Scientist: A tyrosine on a surface loop stands out at this site, amid tryptophans and acidic side chains. The target is a DUF4178 domain-containing protein from Micromonosporaceae, and the design is a 69-residue helical minibinder.

Target: MDMLIGCRLAAVTRLAWHWPGDPVDLTTGPVHLVVDDGRGLLFDGRSDWSLTIVPTDPGDEGWRSAYDYGYDGGRWVGRDASGEEPFASVIAGVLSGWNPEHDEVGQLVGGTLHVGDRAVRLGLWEGEVISYAAGRG

Starting binder: LEKEIKKIVEENYSNVKVFKKVIKRLVKENPDEVELIKELLSKFVEDVKGKIKEEDLEDIRKFIKSLGQ

Modelled complex:
């Protein structure tokens, strides 16, 4: 995380699980952030509502392979989320900080990403990543 | 139901994220069978111990415990 402070947020990709015949849930799912030199961070959740953060190297799409699997027509659908709230309000801004949130046993459960004078809060709902604009956070 | 759960475990144990989505759909389709589904999953998931990372196995165990809550 600290190595990306000072870089511009260049792109955001989100993944959503989709069963045929159901609407795509655009409010939950993994978040992949890429800064202007191509380095990234993949945010995902676990069943205990803990947040995982995995760095990704410039030009390496290998992180996508975990989501290339489907079953009975269901699959992960990736999309450019740079134009979606809350990320649309912070795209092209400079990463200025990360404030992790831990639960009472020290488990990472979310955090606030600071981009310029704005912020995006990442959290979990039923083990899936959720995101929303944070006011002064 | 037992055969279907065994098949789901055998086919998806190596991809925890898909496994969870398949099981969530099964529970949604069989809301009165949640405790039986949990029992059968717990049984069959032990058959893949040593075939996947311990971290992933523990995540699956926590997932099974969370069903119906």
């Amino acid at each position: 995380m600290d190595m990306l402070i000072g870089c511009r947020l260049a792109a955001v990709t989100r993944l959503a699980w989709h069963w045929p015949g159901d609407p795509v849930d655009l409010t939950t799912g993994p978040v992949h952030l890429v800064v202007d030199d191509g380095r990234g961070l993949l945010f995902d959740g676990r069943s205990d509502w803990s947040l995982t953060i995995v760095p990704t190297d410039p030009g390496d799409e290998g992180w996508r392979s975990a989501y290339d699997y489907g079953y009975d027509g269901g699959r992960w659908v990736g999309r450019d989320a740079s134009g979606e709230e809350p990320f649309a309000s912070v795209i092209a801004g400079v990463l200025s900080g990360w404030n992790p949130e831990h639960d009472e046993v020290g488990q990472l459960v979310g955090g606030t990403l600071h981009v310029g004078d704005r912020a995006v809060r990442l959290g979990l709902w039923e083990g899936e990543v959720i995101s929303y604009a944070a006011g002064r956070g | 139901l037992e055969k279907e759960i065994k098949k789901i475990v055998e086919e998806n144990y190596s991809n925890v994220k898909v496994f969870k989505k398949v099981i969530k759909r099964l529970v949604k389709e069989n809301p009165d069978e949640v405790e039986l589904i949990k029992e059968l999953l717990s049984k069959f998931v032990e058959d893949v111990k040593g075939k996947i990372k311990e971290e992933d196995l523990e995540d699956i165990r926590k997932f099974i415990k969370s069903l119906g809550q």

Colleague: That is the target's Tyr71. All structures and binding outcomes here are computed, not measured. Each variant is compared with the parent sequence, the best design so far.

Scientist: Do phenylalanine in place of the binder's Ile8, glutamate in place of Lys17 and leucine in place of Lys21 raise, lower or preserve binding?

Colleague: They lower predicted binding sharply, leaving no reliable pose. On helix 2, Lys17 and Lys21 pair with the target's Asp44 and Glu128. Losing both positive charges may be the cause, though the swaps can't be separated.

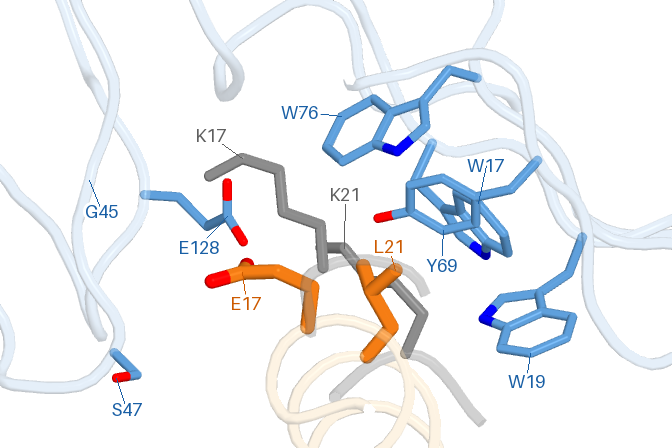
Leu21 and Glu17 near the target's Trp17, Trp76 and Glu128, with old side chains gray, new ones orange and target residues blue. Here and below, any dashes link polar atoms that lie close in one sampled model; the discussion ignores those that don't recur across predictions.

Scientist: Would you expect valine in place of Lys21, leucine in place of Arg25 and arginine in place of Lys62 to help engagement?

Colleague: No, they should hinder it greatly, and the model finds no convincing placement. Lys21 and Arg25 lie against target tryptophans while pairing with Glu128 and Asp72, a double role that valine and leucine can't fill.

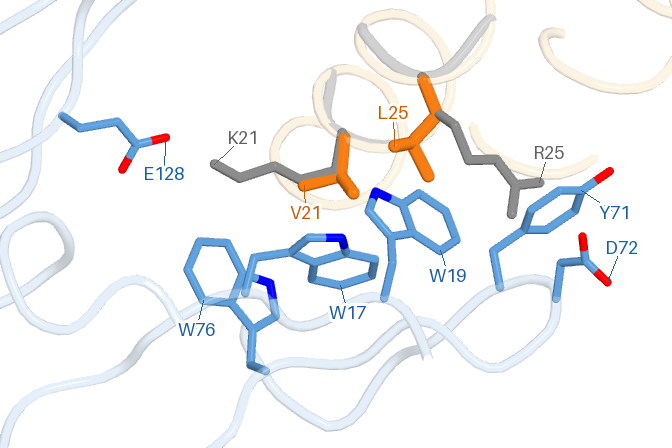
Leu25 and Val21 overlaid on the parent's pose, near the target's Trp19, Asp72 and Glu128.

Scientist: Is valine in place of Lys62 alone an improvement or a regression?

Colleague: A predicted improvement, so it carries forward. This helix 4 position gives up a salt bridge to the target's Asp48 and packs against Ser47 and Asp48. A compact side chain may fit that loop better.

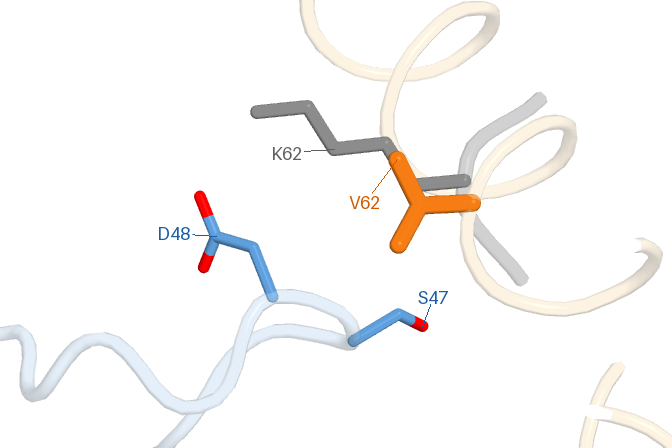
Valine in place of Lys62, beside the target's Ser47 and Asp48.

Scientist: Does glutamate in place of Phe63 impair binding?

Colleague: No, it improves predicted binding and joins the parent sequence. Phenylalanine only grazes the target's Ser47, whereas glutamate hydrogen-bonds to it. That plausibly outweighs a lost salt bridge between the binder's Lys24 and the target's Glu126.

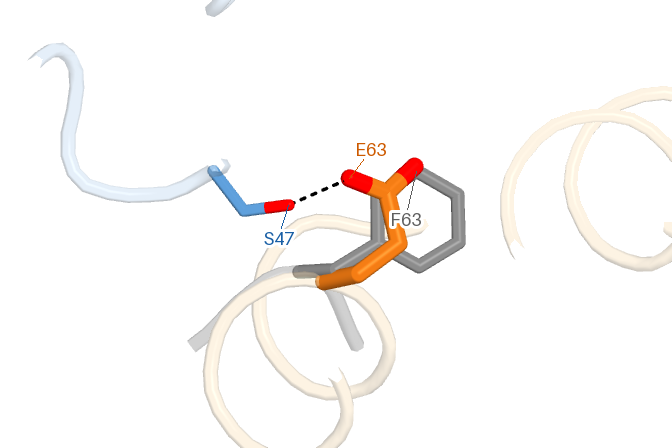
Glutamate in place of Phe63, beside the target's Ser47.

Scientist: Can you tell me whether arginine in place of Asn15, leucine in place of Glu55 and asparagine in place of Asp59 damage the interface?

Colleague: Yes, predicted binding suffers badly, with no dependable pose. The original residues hydrogen-bond to the target's Ala66, Arg46 and Ser47, respectively. Any of the swaps could be responsible.

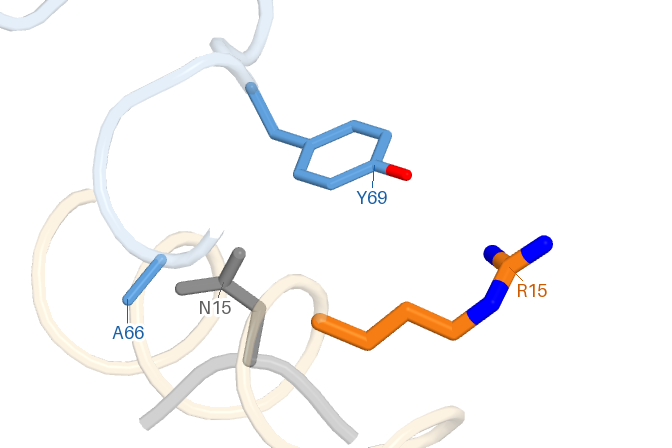
Arg15 overlaid on the parent's pose, near the target's Ala66 and Tyr69.

Scientist: What happens to binding with alanine in place of Asn12, methionine in place of Val18 and phenylalanine in place of Lys21?

Colleague: It rises greatly in the prediction, and all three carry forward. Ala12 lets go of the target's Tyr71, while Met18 spans Tyr69 and Tyr71. Phe21 loses lysine's salt bridge but still packs against Trp17 and Trp76, natural partners for an aromatic ring. The pose shifts, and the binder's Lys17 gains hydrogen bonds to the backbone of the target's Gly45 and Gly127. No single swap can take the credit.

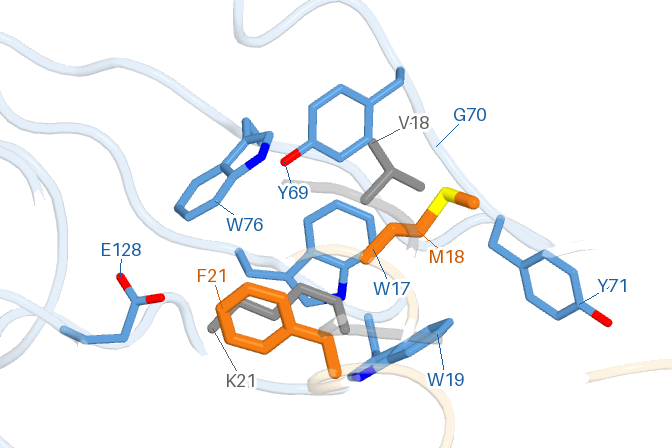
Phe21 and Met18 among the target's Trp17, Trp76, Tyr69 and Tyr71.

Scientist: Should isoleucine in place of Lys20 help engagement?

Colleague: No, it should hinder it severely, and no trustworthy pose emerges. Lys20 now pairs with the target's Glu128 and hydrogen-bonds to the Glu126 backbone. Isoleucine can do neither.

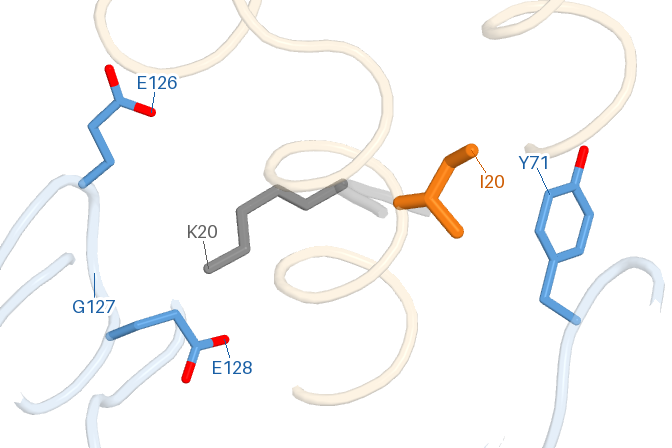
Isoleucine in place of Lys20, near the target's Glu126 and Glu128.

Scientist: Is methionine in place of Glu11 a step forward or back?

Colleague: A long step back, by prediction. This helix 1 position still packs on the target's Tyr71 but no longer hydrogen-bonds to it, and the binder's Lys17 loses its bond to Gly127. Packing alone seems insufficient here.

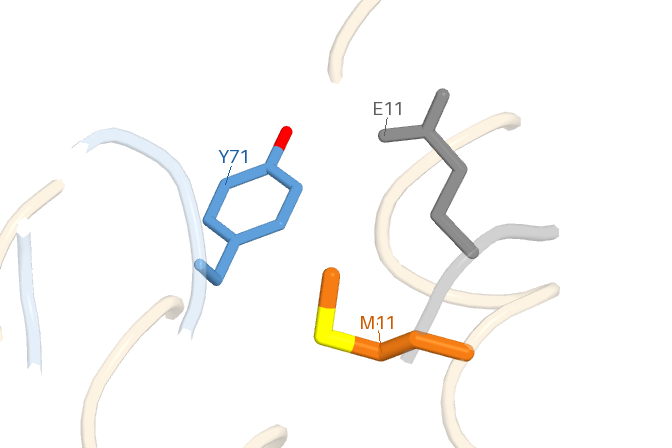
Methionine in place of Glu11, beside the target's Tyr71.

Scientist: Does histidine in place of Phe21 impair binding?

Colleague: Yes, predicted binding is heavily impaired. Histidine keeps contact with the target's Trp17 and Trp76 and hydrogen-bonds to Glu128, but the binder's Lys17 and Asp59 lose hydrogen bonds. A smaller, more polar ring may seat the helix less well.

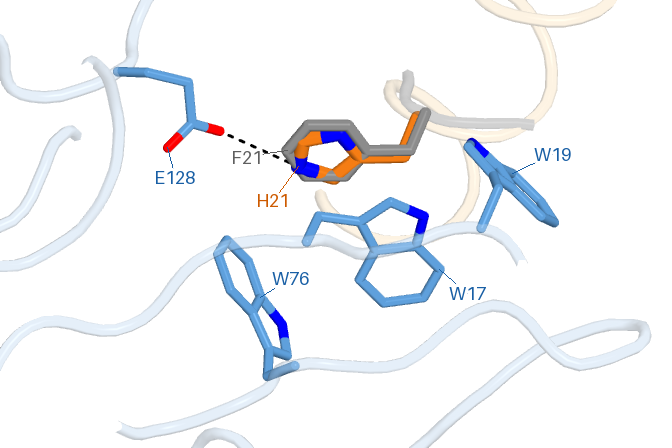
Histidine in place of Phe21, near the target's Trp17, Trp76 and Glu128.

Scientist: Would arginine in place of Phe21 damage the interface?

Colleague: Yes, modelled binding suffers greatly, with no credible pose. Arginine could in principle pair with the target's Glu128, as the starting lysine does, but it apparently can't replace the ring against the tryptophans.

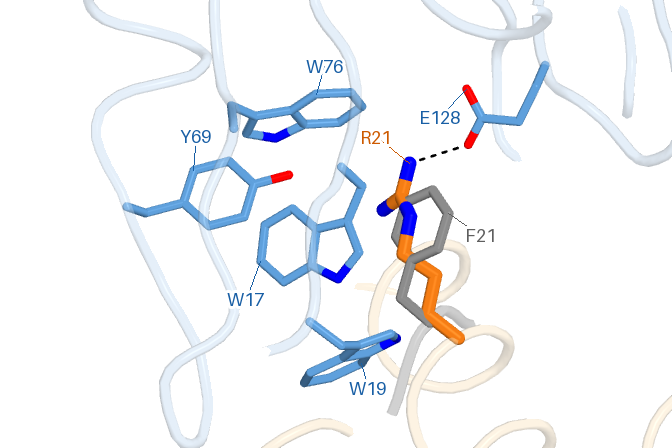
Arginine in place of Phe21, near the target's Trp17, Trp76 and Glu128.

Scientist: Does proline in place of Phe21 raise, lower or preserve binding?

Colleague: It lowers predicted binding steeply. Proline touches the target's Trp17 but not Trp76 or Glu128, and may distort helix 2. Despite new contacts elsewhere, the binder's Glu11 loses its hydrogen bond to Tyr71.

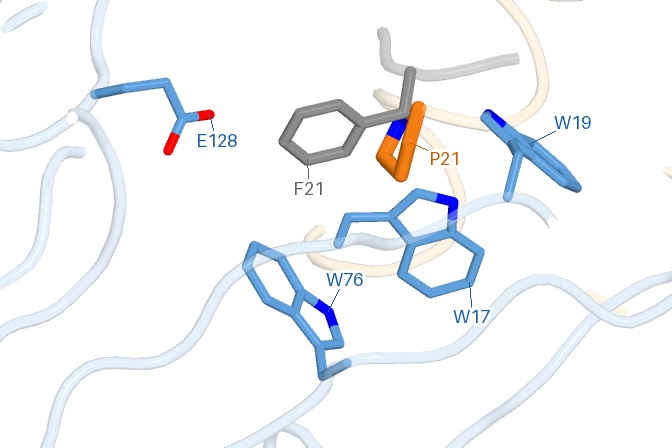
Proline in place of Phe21, near the target's Trp17 and Trp76.

Scientist: Would you expect lysine in place of Ile8, valine in place of Glu11 and arginine in place of Glu63 to help?

Colleague: No, they should hinder engagement greatly, and the placement becomes uncertain. Glu11 hydrogen-bonds to the target's Tyr71, and Glu63 now to Trp49. The methionine variant makes losing Glu11 a suspect, without clearing the other swaps.

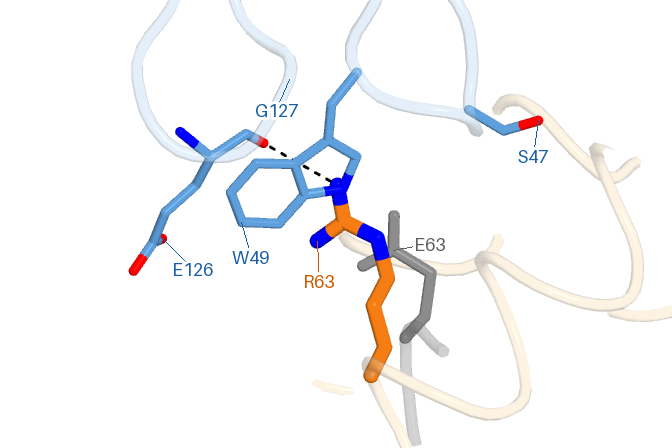
Arginine in place of Glu63, near the target's Ser47 and Trp49.

Scientist: Are leucine in place of Asn15, valine in place of Phe21 and tyrosine in place of Arg25 an improvement or a regression?

Colleague: A large predicted regression, without a reliable pose. Asn15 rests on the target's Tyr69, Phe21 on its tryptophans, and Arg25 pairs with Asp72. Losing the ring and that charge together probably costs too much.

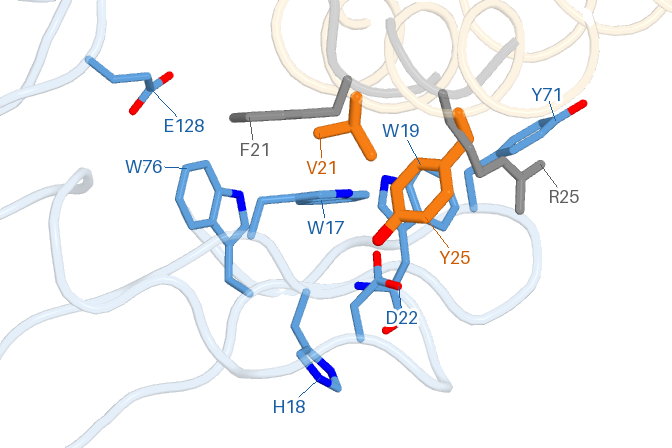
Tyr25 and Val21 overlaid on the parent's pose, near the target's Trp17, Trp19 and Trp76.

Scientist: Does lysine in place of Val22 impair binding?

Colleague: Yes, severely in the prediction. Valine nestles against the target's Trp19 and Tyr71, whereas the variant adopts a different pose in which lysine merely brushes Ser47. That aromatic niche seems unsuited to a long, charged side chain.

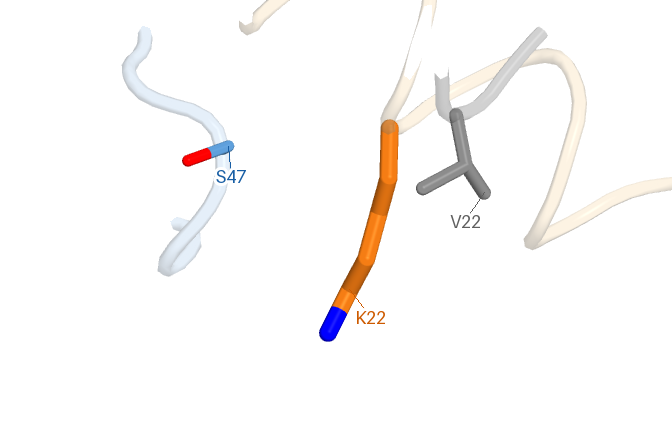
Lysine in place of Val22 near the target's Ser47, with the parent overlaid on the variant's pose.

Scientist: Can you say whether glutamine in place of Lys20 damages the interface?

Colleague: Yes, predicted binding suffers, though less than with isoleucine. Glutamine leaves the target's Glu126 and Glu128 to hydrogen-bond with the Ser47 backbone, and the binder's Lys17 loses its salt bridge to Asp44. Both replacements suggest that positive charge matters here.

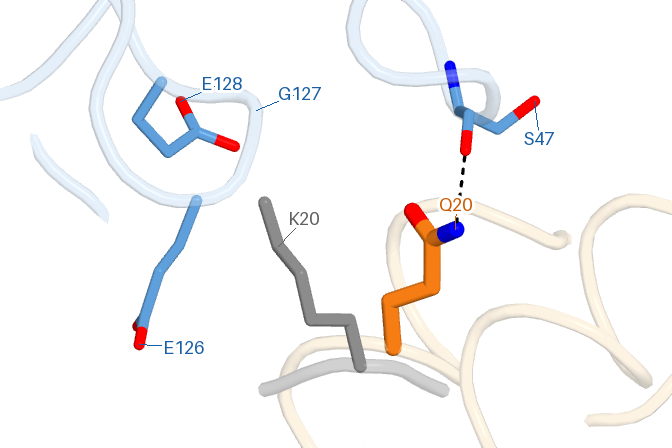
Glutamine in place of Lys20, near the target's Ser47, Glu126 and Glu128.

Scientist: How does binding respond to methionine in place of Val16, asparagine in place of Met18 and asparagine in place of Asp56?

Colleague: It drops sharply in the prediction, and no pose is convincing. Val16 packs on the target's Ser47, which Asp56 scarcely reaches. Polar asparagine may poorly replace Met18 against Tyr69 and Tyr71, but that swap isn't isolated.

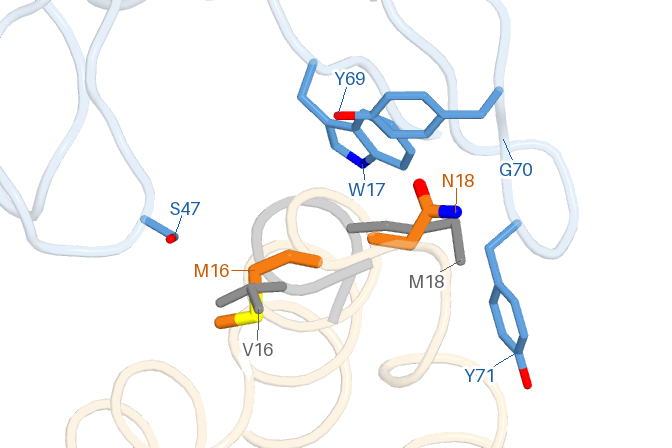
Asn18 and Met16 overlaid on the parent's pose, near the target's Ser47, Tyr69 and Tyr71.

Scientist: Which design comes out best overall?

Colleague: The one carrying Ala12, Met18, Phe21, Val62 and Glu63. It is predicted to bind far better than the start, with a confidently modelled interface.

Final binder: LEKEIKKIVEEAYSNVKMFKFVIKRLVKENPDEVELIKELLSKFVEDVKGKIKEEDLEDIRVEIKSLGQ

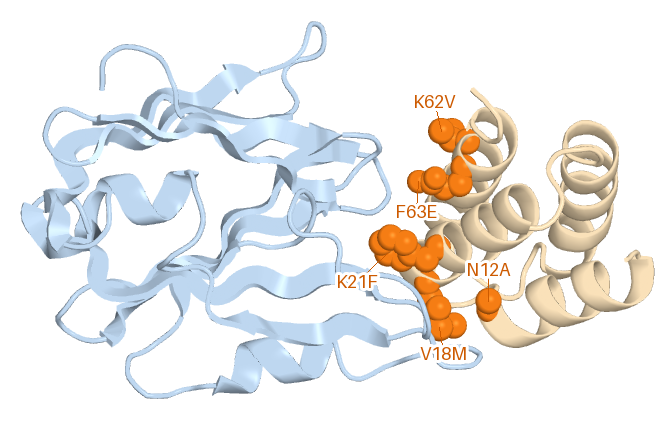
The final complex, with the target pale blue, the binder pale orange and side chains that differ from the start as orange spheres.

Scientist: So what does this target want from a binder?

Colleague: The predictions favor a nonpolar core on helix 2, with Phe21 against the target's Trp17 and Trp76, Met18 against Tyr69 and Tyr71, and Val22 against Trp19 and Tyr71. Around it, they favor positive Lys17, Lys20 and Arg25, facing the target's Asp44, Glu128 and Asp72. The binder's Glu11, Asp59 and Glu63 supply hydrogen bonds to Tyr71, Ser47 and Trp49, and compact valine is preferred to lysine at 62. Avoid replacing Phe21 with a polar residue or proline, putting lysine at 22, neutralizing Lys20, or trading Glu11's hydrogen bond for packing alone.